How can a small protein grip a surface where greasy side chains and exposed backbone lie among many acidic groups? Nonpolar atoms benefit from being covered, but polar and charged ones give up their water reluctantly unless a partner replaces it. This is the problem posed by the PRC barrel domain of ribosome maturation factor RimM from Mycobacterium marinum.

The target sequence is: EPDTYYDHQLEGLRVRTTAGQDVGVVAEVLHTGAGELLAVKCDSGEVLVPFVGAIVTSVSLDDRILEIDPPDGL

The starting design, a minibinder of 90 residues, is: SQSDDAMEELSIAIQLYEYVLYLASKHKDKKKAAKVKKKAEAAHKKLMNAVAGGENLTALLETTKKLFLKAIRQVRNKNEDLKVKKRPNQ

In silico complex, binder last:
């Protein structure tokens, strides 16, 4: 179904920005009461990405790539 | 803007805190959960005091989010495979 995933499908996806910059790999999906956050592991630690269309612009399970358009913090 | 980024980061930190409390309340090892909860509550109080004092939050938010993530991993249910829907643009 569109825009619907199990945790295991998102875990392991490579994360890059719409500008093509590699960010890291999805390590975990956090299911908070206010929504879901992706914990993206990178060399400098972890980045938390809200799983909303304004930020997560595409998910390709076939390519194993998740694309983000992050707010000002490149 | 930088102000909008700080507010989003604060919202994330609060979401993580509430999740820590939820997981701790369900965790079967009550002694461990109490220790995790106490630490998270102290960090949350420090964060809220800094917010109320109008302090620059950048470094405190990073430290606090890391503390909450560590807490979550200590008290979470490891084998959940839940279904999640990407919310439309908000």

Every structure here is a prediction, and every statement about binding is drawn from those models, with nothing measured. The binder meets the target with its first and third helices and an extended C-terminal tail. Each trial mutates the baseline, meaning the best design so far, and is compared with it.

What happens when Asp81→Asn removes a negative charge from the loop leading into the binder's tail?

Result: The mutation is predicted to be neutral, and the baseline stays. Asp81 rests against target Tyr6 and His8 and hydrogen-bonds to His8 and the backbone of Asp7 and His8, but it also sits near the like charge of target Asp7. Asparagine avoids that repulsion while keeping only the packing and backbone bond with His8, and binder Asn89 loses its bond to target Ala54. The relief and the losses may cancel.

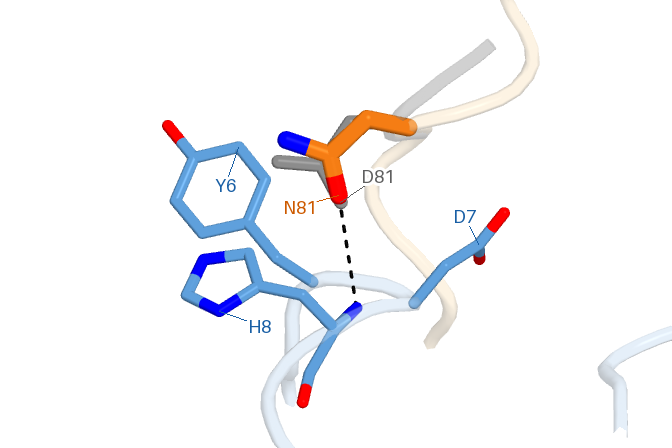
Asp81→Asn beside target Tyr6, Asp7 and His8, with the old side chain in gray, the new one in orange and target residues in blue. Dashes in these pictures mark polar contacts in a single prediction; some don't hold up in repeat predictions, and the text doesn't count them.

Does it matter if Asn49→Ser, in the binder's second helix, is combined with Glu80→Asp in the loop before the tail?

Result: Predicted binding is about the same, and neither mutation is kept. Position 49 has no lasting contact with the target in either form, and either acid at position 80 only grazes target Asp7. Binder Gln15 picks up contact with target Leu37, to no evident benefit.

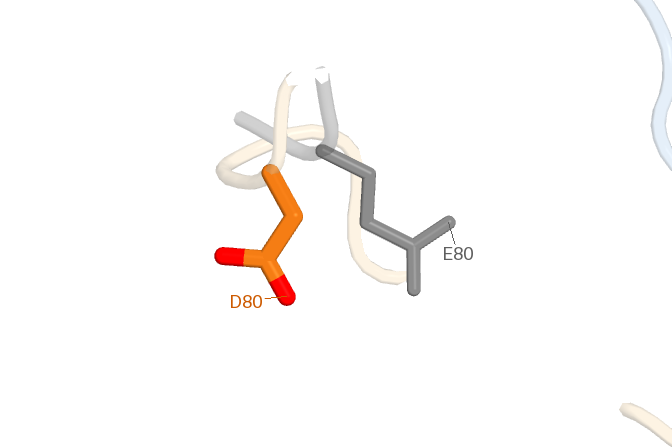
Glu80→Asp, with no target residue near enough to be drawn.

What does Glu8→Phe do, exchanging an acid for an aromatic ring in the binder's first helix?

Result: This design is predicted to bind better and becomes the baseline. Glutamate hardly reaches target Pro50, Ile55 and Pro71, whereas phenylalanine settles against all of them and Leu74. These nonpolar side chains offer nothing to a carboxylate, so covering them with a ring probably accounts for the gain. Farther along the helix, binder Gln15 adds contact with target Leu37 and a hydrogen bond to the backbone of Gly35.

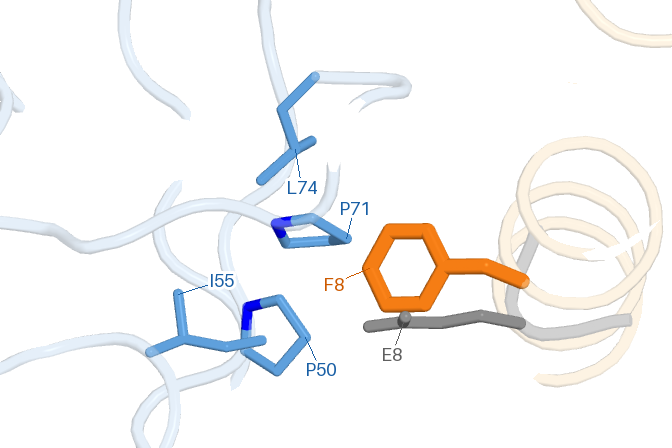
Glu8→Phe with target Pro50, Ile55, Pro71 and Leu74.

How does the binder respond to Leu69→Asp in its third helix?

Result: Predicted binding is much weaker, so leucine stays. Leu69 lies against target Leu48, a pairing of hydrocarbon side chains. Aspartate would put a charge beside that leucine and near target Glu46, which is likely to be costly. The mutant cannot be placed reliably on the target, so this reading rests on the baseline structure.

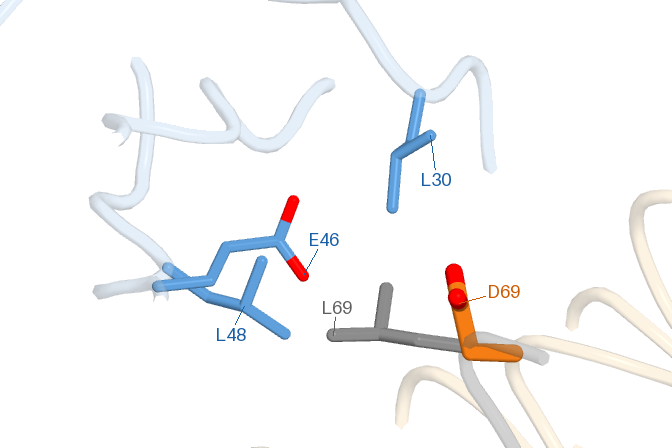
Leu69→Asp with target Leu30, Glu46 and Leu48.

One turn along the same helix, what follows from Arg73→Val?

Result: There is a large predicted loss, and the mutation is dropped. Arg73 forms salt bridges with target Glu28 and Glu46, and valine has neither the reach nor the charge to do so. No dependable model of the mutant complex emerges, but leaving those acids without their positive partner is a plausible cause.

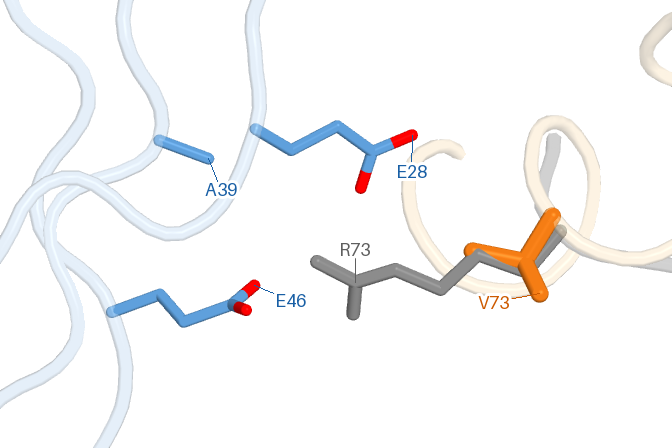
Arg73→Val with target Glu28, Ala39 and Glu46.

What about another arginine, shortened by Arg87→Ser near the end of the binder's tail?

Result: Predicted binding is essentially unchanged, and Arg87 remains. This residue uses its backbone to hydrogen-bond with the backbone of target Phe51 and Gly53, and serine does the same. A contact made through the main chain can survive a very different side chain.

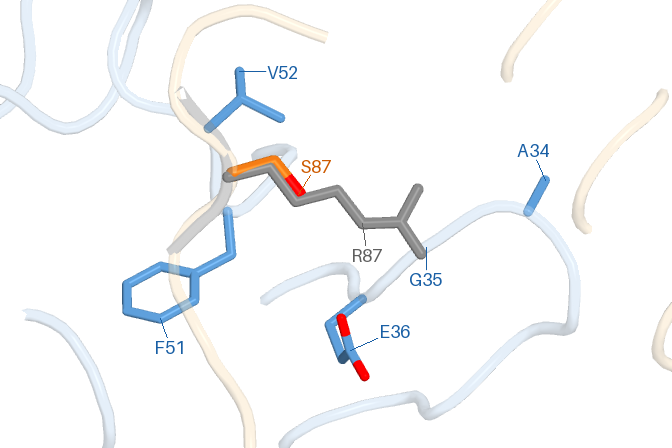
Arg87→Ser with target Ala34, Gly35, Glu36, Phe51 and Val52.

Does Ser1→Asn, at the binder's N-terminus, make a difference?

Result: It is predicted to be neutral and is not carried forward. Serine only brushes target Asp72, and asparagine finds no steady partner, so there seems to be little at stake in this exchange.

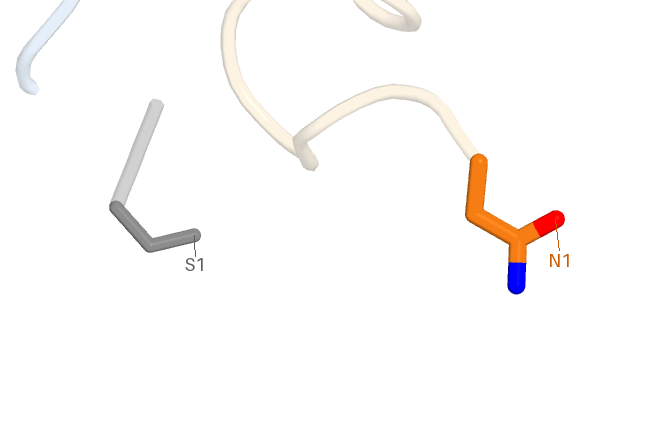
Ser1→Asn, with the old binder laid onto the new pose and no target residue close enough to show.

What if Glu80→Ile puts a branched hydrocarbon in the loop before the tail?

Result: The design is predicted to bind about as well as the baseline, which stands. Isoleucine, like glutamate, makes only glancing contact with target Asp7. Since aspartate is tolerated here too, position 80 appears too peripheral for its charge to matter much.

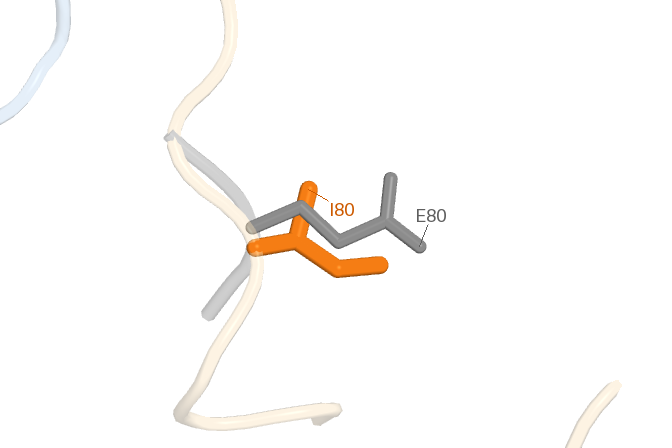
Glu80→Ile, with no target residue within drawing range.

What comes of reversing a charge with Arg76→Glu, just past the binder's third helix?

Result: A large predicted gain makes this the new baseline. Arg76 has a salt bridge with target Glu28, and glutamate replaces it with a close pair of like charges, so the local contacts do not explain the outcome. Elsewhere, binder Ile72 comes to rest on target Leu30, and binder Leu69 shifts from target Leu48 to Glu46. The third helix may be seating itself better, though that is only an inference. A salt bridge in a model is no guarantee that the residue making it is the best choice.

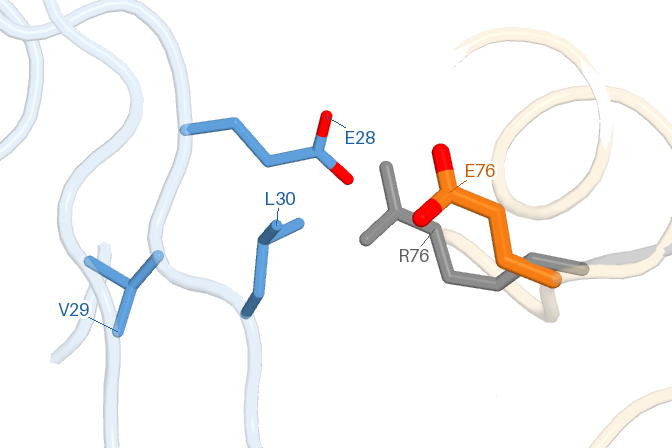
Arg76→Glu with target Glu28, Val29 and Leu30.

How does Gln15→Arg fare in the middle of the binder's first helix?

Result: It is predicted to be strongly deleterious, and glutamine is retained. Gln15 fits against target Thr32, Ala34 and Leu37, hydrogen-bonding to Thr32 and the backbone of Gly35. Arginine preserves the other contacts but loses both the bond and the packing with Thr32. This target loop probably suits a compact, neutral amide, which can accept as well as donate hydrogen bonds, better than a long, charged donor.

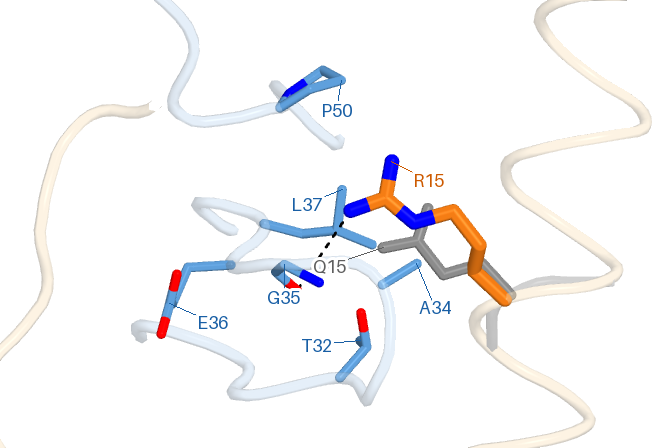
Gln15→Arg with target residues including Thr32, Ala34, Gly35 and Leu37.

In the short strand of the binder's tail, what is the effect of Lys83→Leu?

Result: Neither gain nor loss is predicted, so lysine stays. Both side chains lie across target Thr4 and Tyr6. Lysine has a long hydrocarbon stem beneath its charge, and leucine can presumably stand in for that part of it.

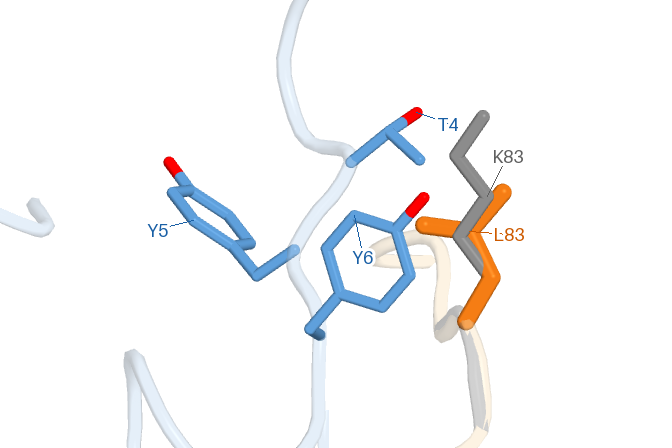
Lys83→Leu with target Thr4, Tyr5 and Tyr6.

Returning to binder position 81, what does the much bulkier Asp81→Tyr bring?

Result: Predicted binding holds roughly level, and the baseline is unchanged. Tyrosine gives up the hydrogen bonds to target Asp7 and His8 and merely skims Tyr6. However, the repulsion from Asp7 goes too, while binder Asp5 gains contact with target Gly73 and binder Val84 with target Val29. These changes may offset one another.

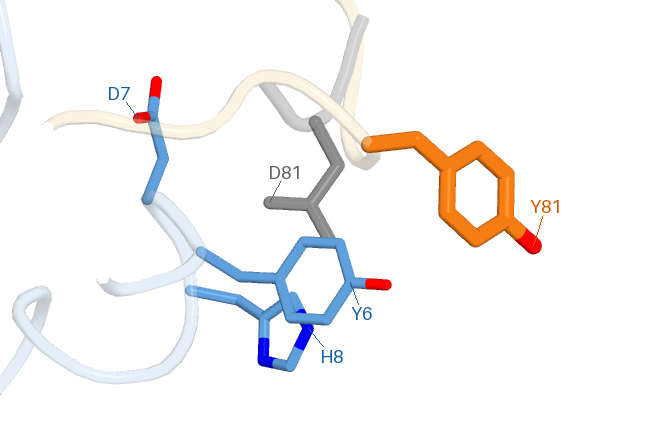
Asp81→Tyr with target Tyr6, Asp7 and His8.

What happens when Tyr19→Ser keeps a hydroxyl but removes a ring from the binder's first helix?

Result: The mutant is predicted to bind far worse and is set aside. In the baseline, Tyr19 spreads over target Leu30, His31 and Thr32 and hydrogen-bonds to the backbone of His31. Serine is probably too short to cover that surface or reach that backbone, although its actual contacts are unknown because the modelled complex is too uncertain.

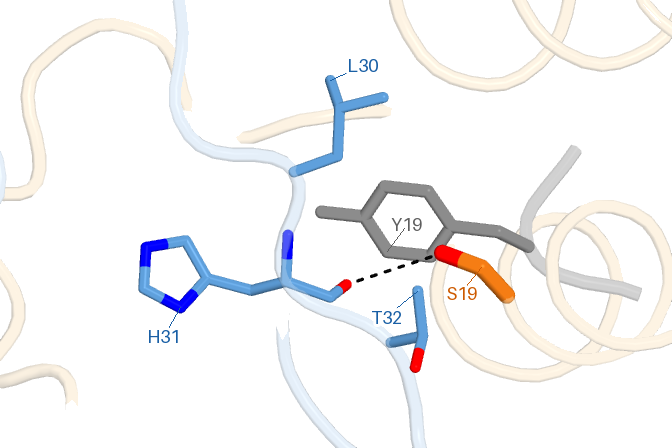
Tyr19→Ser with target Leu30, His31 and Thr32.

How do two aromatic mutations behave together, Gln15→Trp in the first helix and Lys78→Tyr in the loop after the third?

Result: The pair gives a large predicted loss, and neither is kept. The mutant has no trustworthy placement on the target. Lys78 has only marginal contact with target Glu28, whereas Gln15 is closely fitted to the target loop around Thr32. Suspicion therefore falls on the bulky tryptophan, in line with the arginine result, but this trial cannot separate the two mutations.

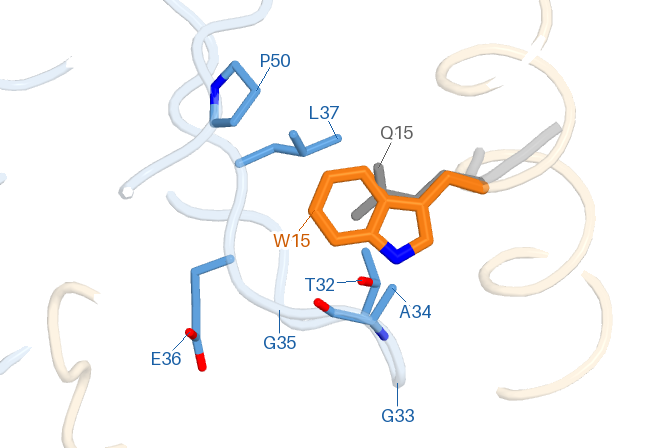
Gln15→Trp with target Thr32 through Leu37, and Pro50.

Does loosening the binder's tail with Pro88→Gln change anything?

Result: The mutation is predicted to be neutral, and proline remains. Proline lightly touches target Gly53, and glutamine is just as loosely associated with target Asp3. Neither the rigid ring nor the amide seems to contribute much here.

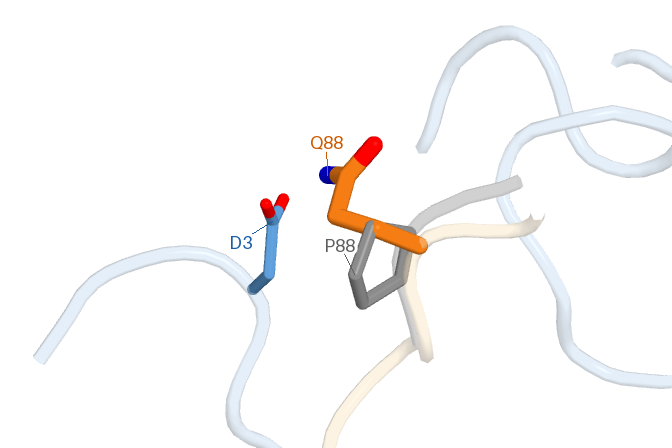
Pro88→Gln with target Asp3.

What if Asp81→Ala trims that binder loop residue to a methyl group?

Result: Predicted binding is weaker, so aspartate is kept. Alanine has no stable contact with the target, losing the packing on Tyr6 and His8 and the bonds to Asp7 and His8. That cannot be the whole explanation, because tyrosine loses most of the same contacts without penalty. Perhaps asparagine retains enough of them and the tyrosine variant compensates elsewhere, while alanine does neither.

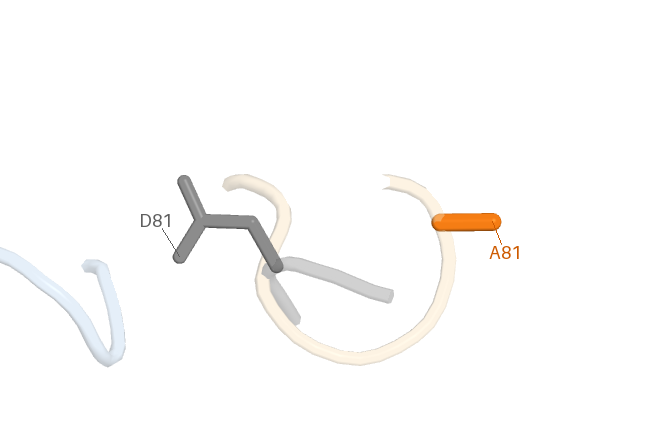
Asp81→Ala, with the old binder superimposed on the new pose and no target residue near enough to appear.

Near the start of the binder's first helix, what do Asp5→Ala and Glu9→Arg do together?

Result: Predicted binding is much stronger, and both mutations enter the baseline. Asp5 scarcely meets target Asp72 and Gly73, and Glu9 scarcely meets target Leu74. After the change, Ala5 sits against Asp72, and Arg9 lies on Gly73 and hydrogen-bonds to its backbone. Binder Phe8 also reaches Gly73, and the backbone of binder Ser1 bonds to Asp72. Shedding negative charge may let this end of the helix approach the acidic target, even though binder Asp4 now lies close to Asp72. Neither mutation is tested alone, so the credit belongs to the pair.

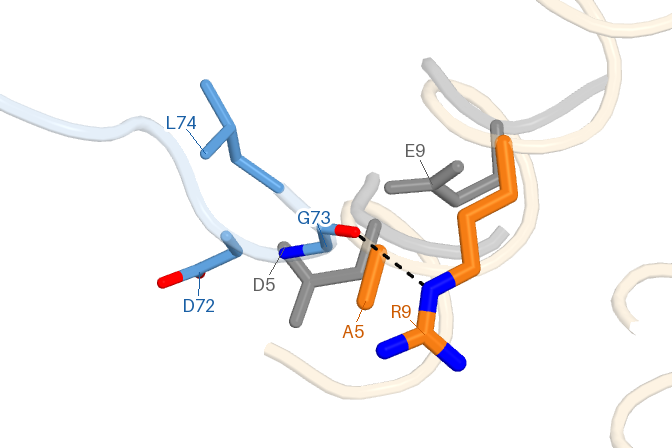
Asp5→Ala and Glu9→Arg with target Asp72, Gly73 and Leu74.

What is the effect of adding a charge near the tip of the binder's tail with Asn89→Asp?

Result: No appreciable change in binding is predicted, and asparagine stays. Its hydrogen bond to the backbone of target Ala54 gives way to simple packing on the same residue. That bond also disappears in the neutral Asp81→Asn trial, which suggests that it is worth little.

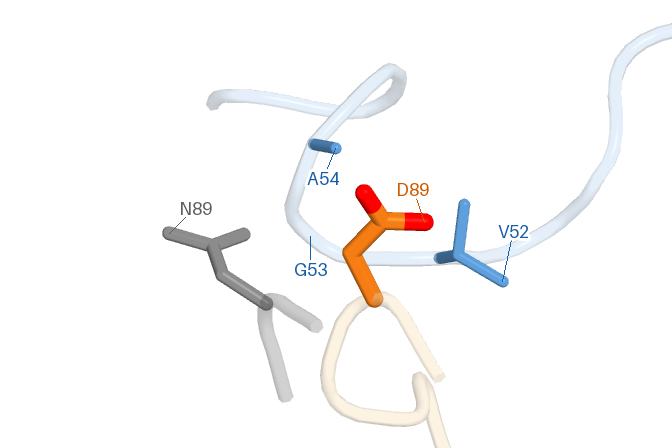
Asn89→Asp with target Val52, Gly53 and Ala54.

The best design overall carries Asp5→Ala, Glu8→Phe, Glu9→Arg and Arg76→Glu. It is predicted to bind far better than the start, and its interface is modelled with confidence.

Its sequence is: SQSDAAMFRLSIAIQLYEYVLYLASKHKDKKKAAKVKKKAEAAHKKLMNAVAGGENLTALLETTKKLFLKAIRQVENKNEDLKVKKRPNQ

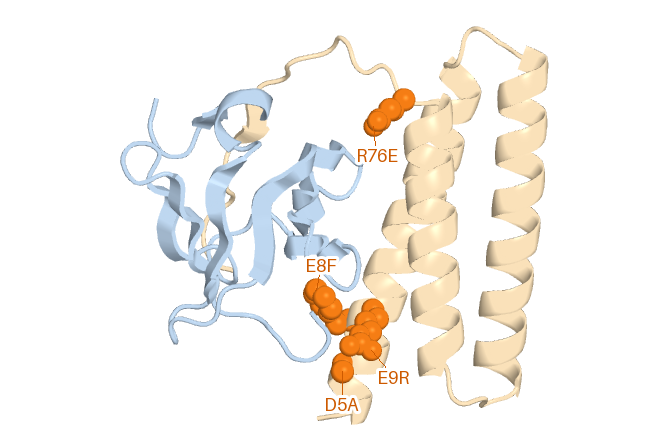
The whole final complex, with the target in pale blue, the binder in pale orange and the side chains that differ from the start as orange spheres.

Along the binder's first helix, the predictions favor an aromatic ring at position 8 to cover target Pro50, Pro71 and Leu74, glutamine at 15 to bond with target Thr32 and Gly35, and tyrosine at 19 to span target Leu30 to Thr32. Alanine at 5 and arginine at 9 are favored as a pair over acids facing the target loop around Asp72. Binder Ile12 and Leu16 cover target Leu37 and Leu48, though no trial tests them.

On the third helix, the predictions favor a nonpolar leucine at 69 against target Leu48 and a long, positive arginine at 73 between target Glu28 and Glu46. Just beyond, glutamate is preferred to arginine at 76, so charge has to be judged position by position. The tail attaches largely through backbone hydrogen bonds and tolerates the substitutions tried at 80, 83, 87, 88 and 89, while position 81 accepts aspartate, asparagine or tyrosine. The changes to avoid, according to the models, are an acid at 69, a short uncharged residue at 73, a bulkier one at 15, loss of the ring at 19 and alanine at 81.